# A nanobody against an axolotl phospholipase A2 inhibitor-like protein

Target sequence: MLAVLGGQHRRRDEHRPPNHGGPSLSGYSLKCQKCTSDTDSSCTGPSETCAASDNVCVSTYSGYIGSTEVQRSCGKSNICNVAYSLTTLMLPIERSFTCCNIGNCTPATPVLATINDRANGHTCDSCFSILSMAMTCETDMTSACAGQQTTCFNYVETKSEGNSIMSGCATQSACGLSYGNVTITCSKSDAGKDPNGGAHLQQSHLFLFFAGILLLCLS

Starting nanobody: QVQLVESGGGLVQPGGSLRLSCVASGFISSASIMNWFRQAPGKEREFVAGVLGIGNYTYYADSVKGRFTVSRDDAKNTVYLQMNSLKPEDTGVYYCKRSHLLLDDPLWGQGTQVTVSS

The target was phospholipase A2 inhibitor 25 kDa subunit-like isoform X1 from Ambystoma mexicanum, possibly just one domain of it. The site spanned target strands and loops, with a polar region around Thr36, Asp38, Glu69 and Gln71 and a hydrophobic one including Leu89, Ile93, Phe128, Ile130 and Met166.

All structures and binding outcomes here were predicted, and none was measured. Numbering is sequential along each chain and follows no antibody scheme. Each step mutated the template, the best nanobody up to that point.

## The surface around target Phe128 and Tyr64

Step 1 combined Ser32 to Asp with Tyr59 to Thr. Ser32 had no steady partner, while Tyr59 lay against target Phe128 and Ile130. The pair scored far below the template and could not be placed confidently. Lost aromatic packing or a new charge near the acidic region could each have been responsible.

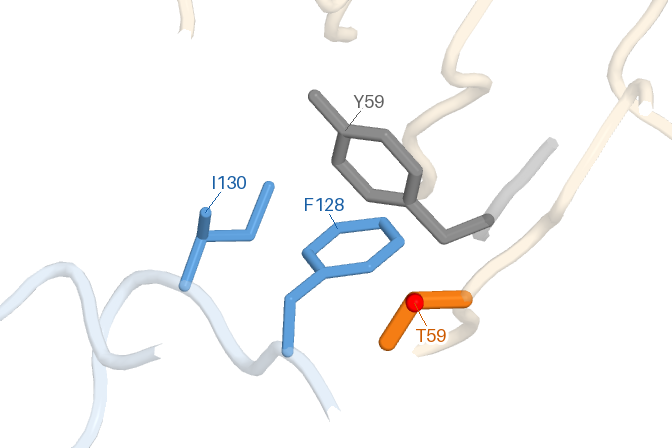
Tyr59 to Thr beside target Phe128 and Ile130, with the old side chain gray, the new one orange and target residues blue. These views use one predicted model apiece and draw its polar contacts as dashes; the text follows the consensus of the predictions, so the two can differ.

Step 2 changed Leu101 to Phe, at a CDR3 position resting on target Phe128. Predicted affinity decreased sharply, and no reliable binding mode emerged. The rigid ring may have been too large for the space.

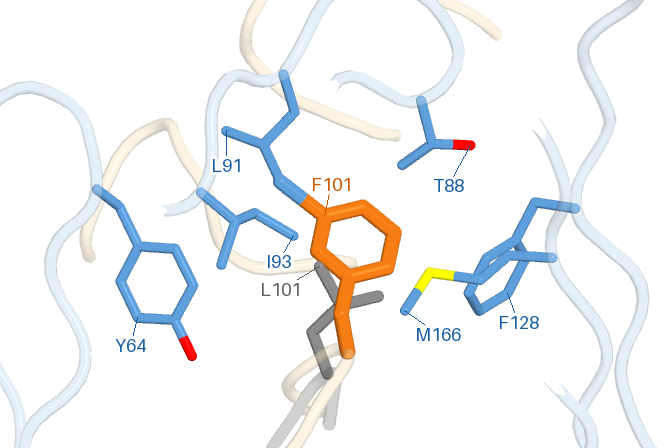
Leu101 to Phe among target Tyr64, Leu91, Ile93, Phe128 and Met166.

Step 3 made two CDR1 mutations, Ala31 to Gly and Ile33 to Thr, where the old residues touched target Tyr64 and Phe128, respectively. This design scored above the template and replaced it. Gly31 only grazed target Tyr64 and Glu69, Thr33 kept the Phe128 contact, and binder Ser30 gained a hydrogen bond to the backbone of target Ile65. Smaller residues may have let the loop settle closer.

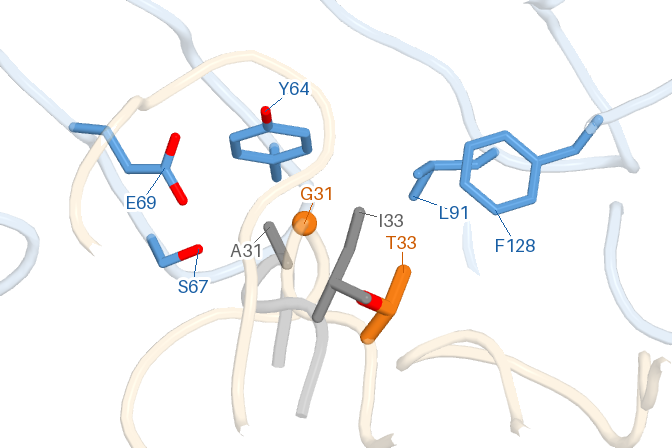
Ala31 to Gly and Ile33 to Thr near target Tyr64, Glu69 and Phe128.

Step 4 returned Gly31 to Ala, adding a methyl where glycine had brushed target Tyr64 and Glu69. The reversal was expected to hurt. Ala31 packed against Tyr64 again, but binder Ser29 and Ser30 lost their hydrogen bonds to target Glu69 and Ile65. Glycine apparently helped its neighbours reach their partners.

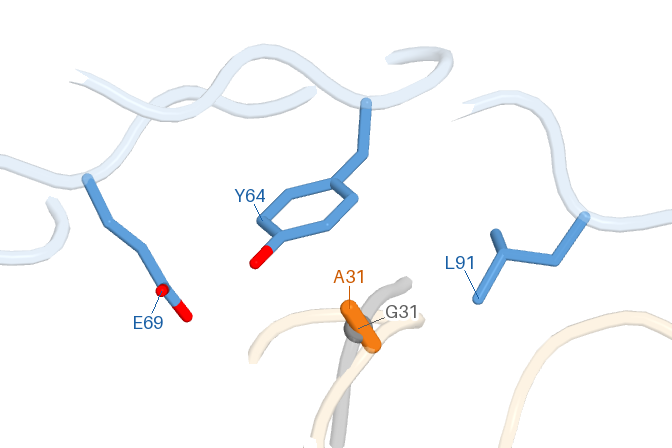
Gly31 to Ala with target Tyr64, Glu69 and Leu91.

## Contacts across the three binding loops

Step 5 changed Leu102 to Ile, where leucine nestled among target Ile93, Arg95, Tyr155 and Met166. The variant scored below the template. Isoleucine kept those partners and added a backbone hydrogen bond to Tyr155, so the contacts did not explain the decline. Branching close to the backbone may have fitted less comfortably.

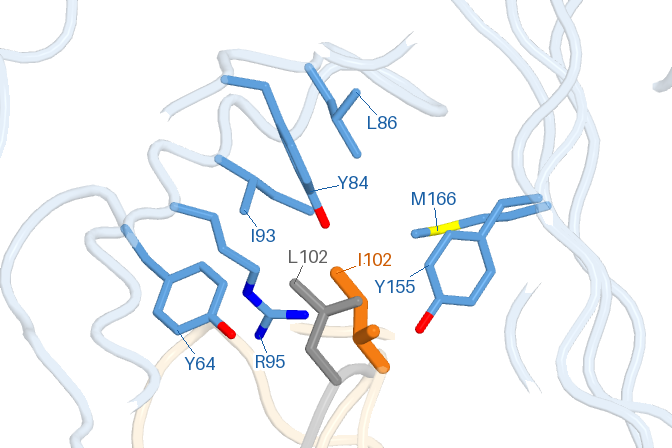
Leu102 to Ile among target Ile93, Arg95, Tyr155 and Met166.

In step 6, Ser29 to Leu replaced a residue hydrogen-bonded to target Glu69. This was expected to be a much weaker binder, and its placement was uncertain. A leucine side chain cannot donate a hydrogen bond and probably crowded the carboxylate.

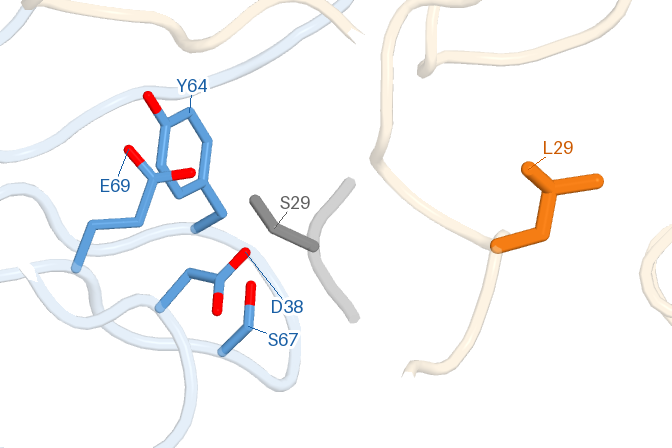
Ser29 to Leu, laid onto the earlier design's pose, near target Asp38, Tyr64, Ser67 and Glu69.

Step 7 changed Leu52 to Val, at a CDR2 contact with target Leu89. Predicted affinity increased, and the mutation joined the template. Valine still reached Leu89, and binder Tyr57 now also met target Met141, suggesting that the shorter side chain gave the ring room to adjust.

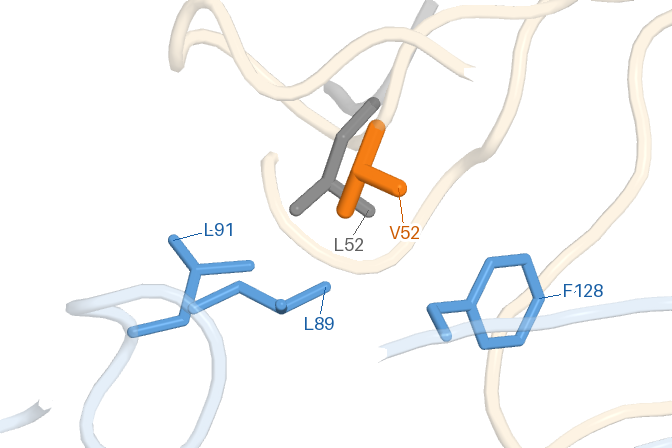
Leu52 to Val beside target Leu89, Leu91 and Phe128.

Step 8 tried Thr33 to Leu, where threonine leaned on target Phe128. The result was expected to be a weaker binder. Leucine touched the same ring, leaving no clear explanation in the contacts, though the position may prefer a compact residue.

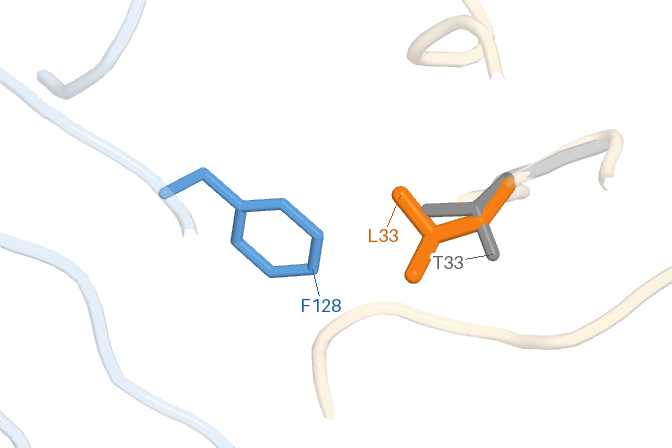
Thr33 to Leu next to target Phe128.

Step 9 paired His100 to Lys with Leu102 to Gln. In the template, His100 hydrogen-bonded to target Asp38, and Leu102 sat among target Ile93, Arg95, Tyr155 and Met166. Predicted affinity decreased greatly. Lys100 formed salt bridges with target Asp38 and Glu69, while Gln102 hydrogen-bonded to target Gln71 and Arg95 but left Ile93, Tyr155 and Met166. Binder Ser29 and Asp105 also lost hydrogen bonds. The new polar contacts probably did not repay these losses, although neither mutation was tested alone.

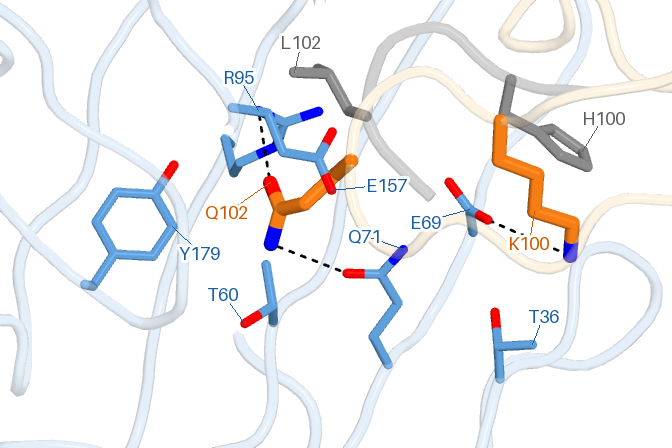
His100 to Lys and Leu102 to Gln with target Thr36, Glu69, Gln71 and Arg95.

Step 10 changed Ile54 to Ala, at a CDR2 position with no consistent target contact. It was expected to help and was carried forward. Ala54 lightly touched target Leu91, and binder Leu103 gained packing against target Asp38. Shedding unused bulk may have eased the overall fit.

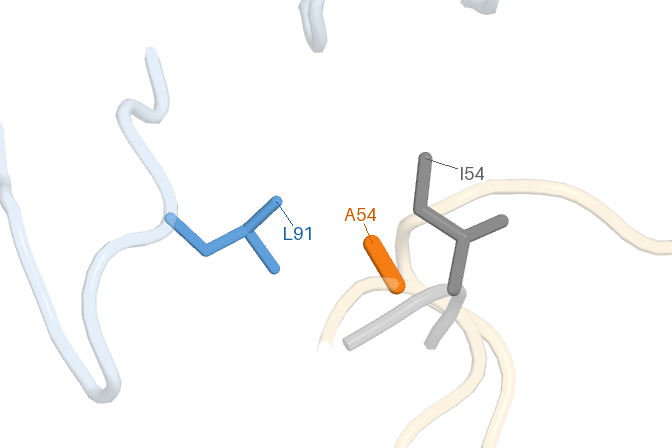
Ile54 to Ala near target Leu91.

## Target Asp38 and Glu69, and the interface rim

Step 11 combined Asn56 to Gly with His100 to Tyr. Asn56 lacked a steady partner, whereas His100 both packed against and hydrogen-bonded to target Asp38. The design scored far below the template. Gly56 remained unengaged, and Tyr100 kept the hydrogen bond but packed against target Glu69. Binder Ser30 and Leu103 lost some packing, and binder Asp104 approached target Glu157, a potentially repulsive pairing.

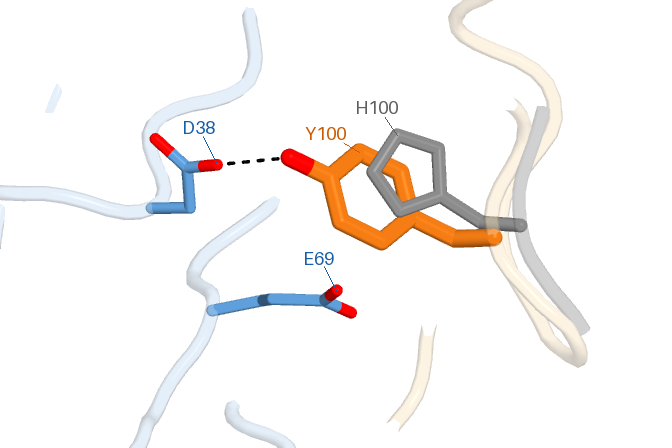
His100 to Tyr beside target Asp38 and Glu69.

Step 12 made His100 to Tyr alone, at the same contact with target Asp38. Predicted affinity again decreased steeply, so the loss did not require Gly56. Tyr100 lay against target Glu69 without bonding to Asp38. The same packing losses and like-charge approach recurred, and binder Ser29 lost its bond to Glu69. The larger ring seemed to displace its neighbours in this template.

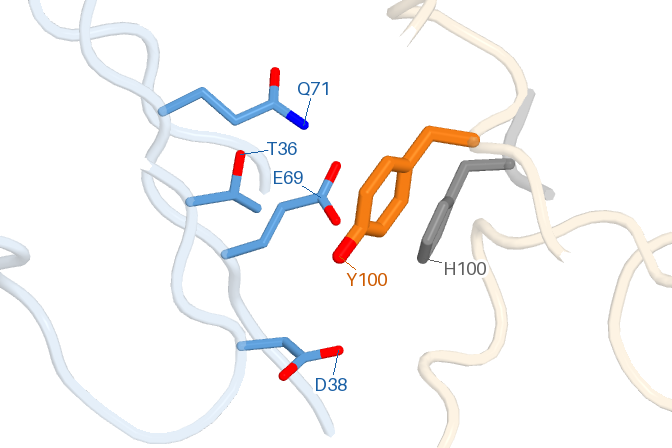
His100 to Tyr among target Thr36, Asp38, Glu69 and Gln71.

Step 13 changed Ile28 to Leu, at a CDR1 position that did not steadily touch the target. Predicted affinity was essentially unchanged, and the template kept isoleucine. Leu28 was equally uninvolved, which probably explained the tolerance, although binder Val52 picked up a contact with target Phe128.

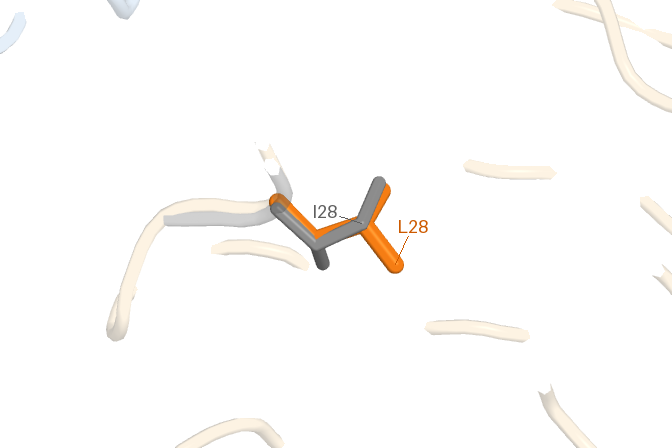
Ile28 to Leu, with no target residue close enough to be drawn.

Step 14 joined Gly53 to Ile with His100 to Tyr. Gly53 had no regular partner, while His100 engaged target Asp38. The pair scored about level with the template and was not adopted. Tyr100 hydrogen-bonded to Asp38 and packed against both it and Glu69. Ile53 made no steady contact, but binder Val52 and Ala54 packed against target Phe128 and Leu91, respectively. Comparison with step 12 suggested that Ile53 offset the cost of tyrosine, perhaps by reshaping CDR2.

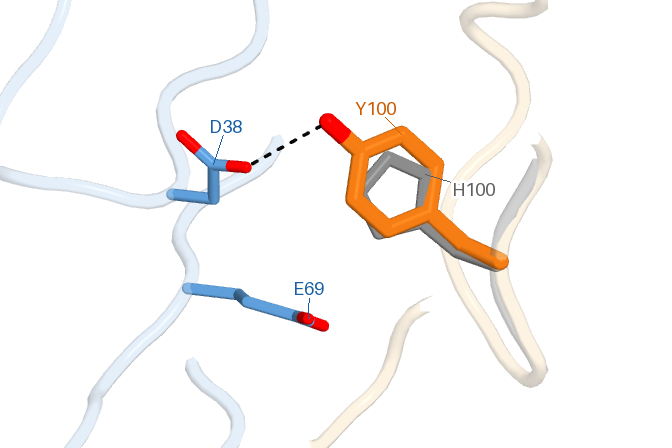
His100 to Tyr with target Asp38 and Glu69.

## The patches around target Leu89 and Ile93

Step 15 combined Ser32 to Asn with Tyr57 to Phe. Ser32 skimmed target Asp38 and Glu69, while Tyr57 contacted target Leu89, Cys127, Phe128 and Met141 and hydrogen-bonded to the Phe128 backbone. The pair was expected to hurt badly. Asn32 kept the faint contacts, but Phe57 touched only target Leu89 and Asp140. The hydroxyl may have anchored the ring, though a cost from Asn32 could not be excluded.

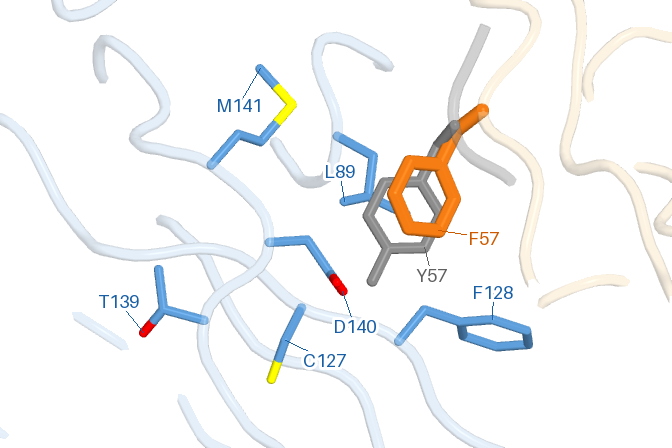
Tyr57 to Phe among target Leu89, Cys127, Phe128, Asp140 and Met141.

Step 16 introduced Leu102 to Arg and Leu103 to Pro. Leu102 occupied the patch around target Ile93, and Leu103 lay across target Thr36, Asp38, Glu69 and Gln71. The variant scored far below the template, with no dependable model of the complex. Charge in a largely hydrophobic patch and proline's restriction of the backbone were both plausible causes.

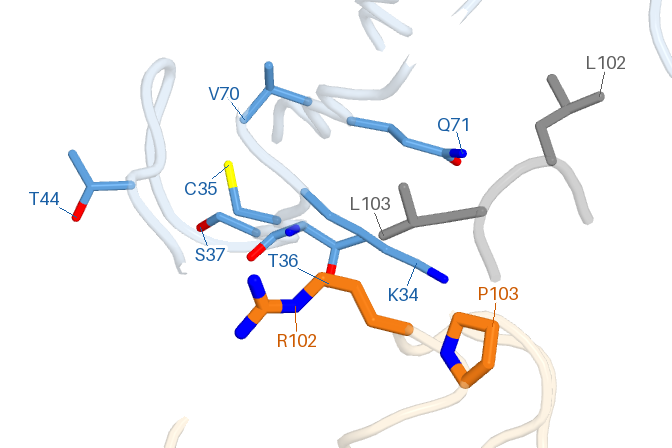
Leu102 to Arg and Leu103 to Pro, laid onto the earlier design's pose, near target Thr36, Ser37, Val70 and Gln71.

Step 17 changed Leu102 to Val, where leucine touched target Ile93, Arg95, Tyr155 and Met166. Predicted affinity decreased. Valine retained only Arg95 and Tyr155, and binder Ser30 lost its hold on target Tyr64 and Ile65. Valine branches near the backbone, like isoleucine, and was probably also too short to span the patch.

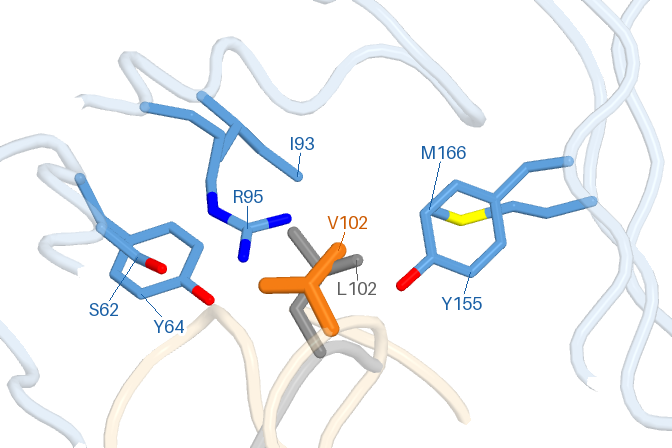
Leu102 to Val among target Ile93, Arg95, Tyr155 and Met166.

## The whole interface

The best design came from step 10 and carried Ala31 to Gly, Ile33 to Thr, Leu52 to Val and Ile54 to Ala. It was expected to be a far stronger binder than the starting nanobody.

Final nanobody: QVQLVESGGGLVQPGGSLRLSCVASGFISSGSTMNWFRQAPGKEREFVAGVVGAGNYTYYADSVKGRFTVSRDDAKNTVYLQMNSLKPEDTGVYYCKRSHLLLDDPLWGQGTQVTVSS

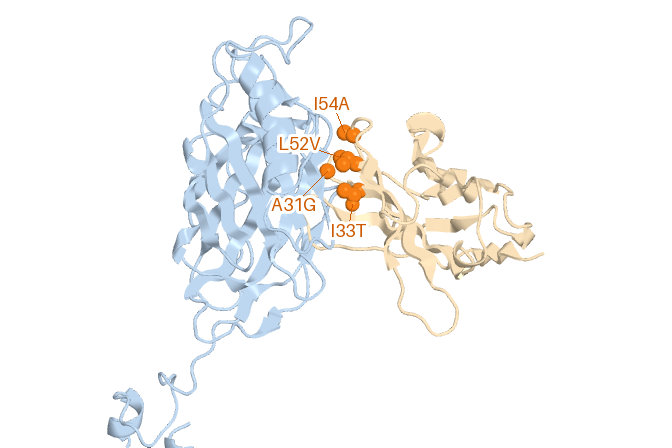
The final complex, with the target pale blue, the binder pale orange and side chains that differ from the start as orange spheres.

The predictions favored keeping the central contacts while trimming the residues around them. Binder Thr33, Tyr57, Tyr59 and Leu101 surrounded target Phe128, and Leu102 spanned the neighbouring hydrophobic patch. On the polar side, binder Ser29 bonded to target Glu69, Ser30 to the target backbone, and His100 and the untested Arg98 to target Asp38.

The favored side chains were leucine at binder positions 101 and 102, a small hydrogen-bond donor at 29, glycine at 31, histidine at 100, and compact residues at 33, 52 and 54. Support for Tyr57, Tyr59 and Leu103 came only from paired mutations. The predictions argued against phenylalanine at 101, leucine at 29 or 33, beta-branched residues at 102, and tyrosine at 100 without a compensating change such as Ile53.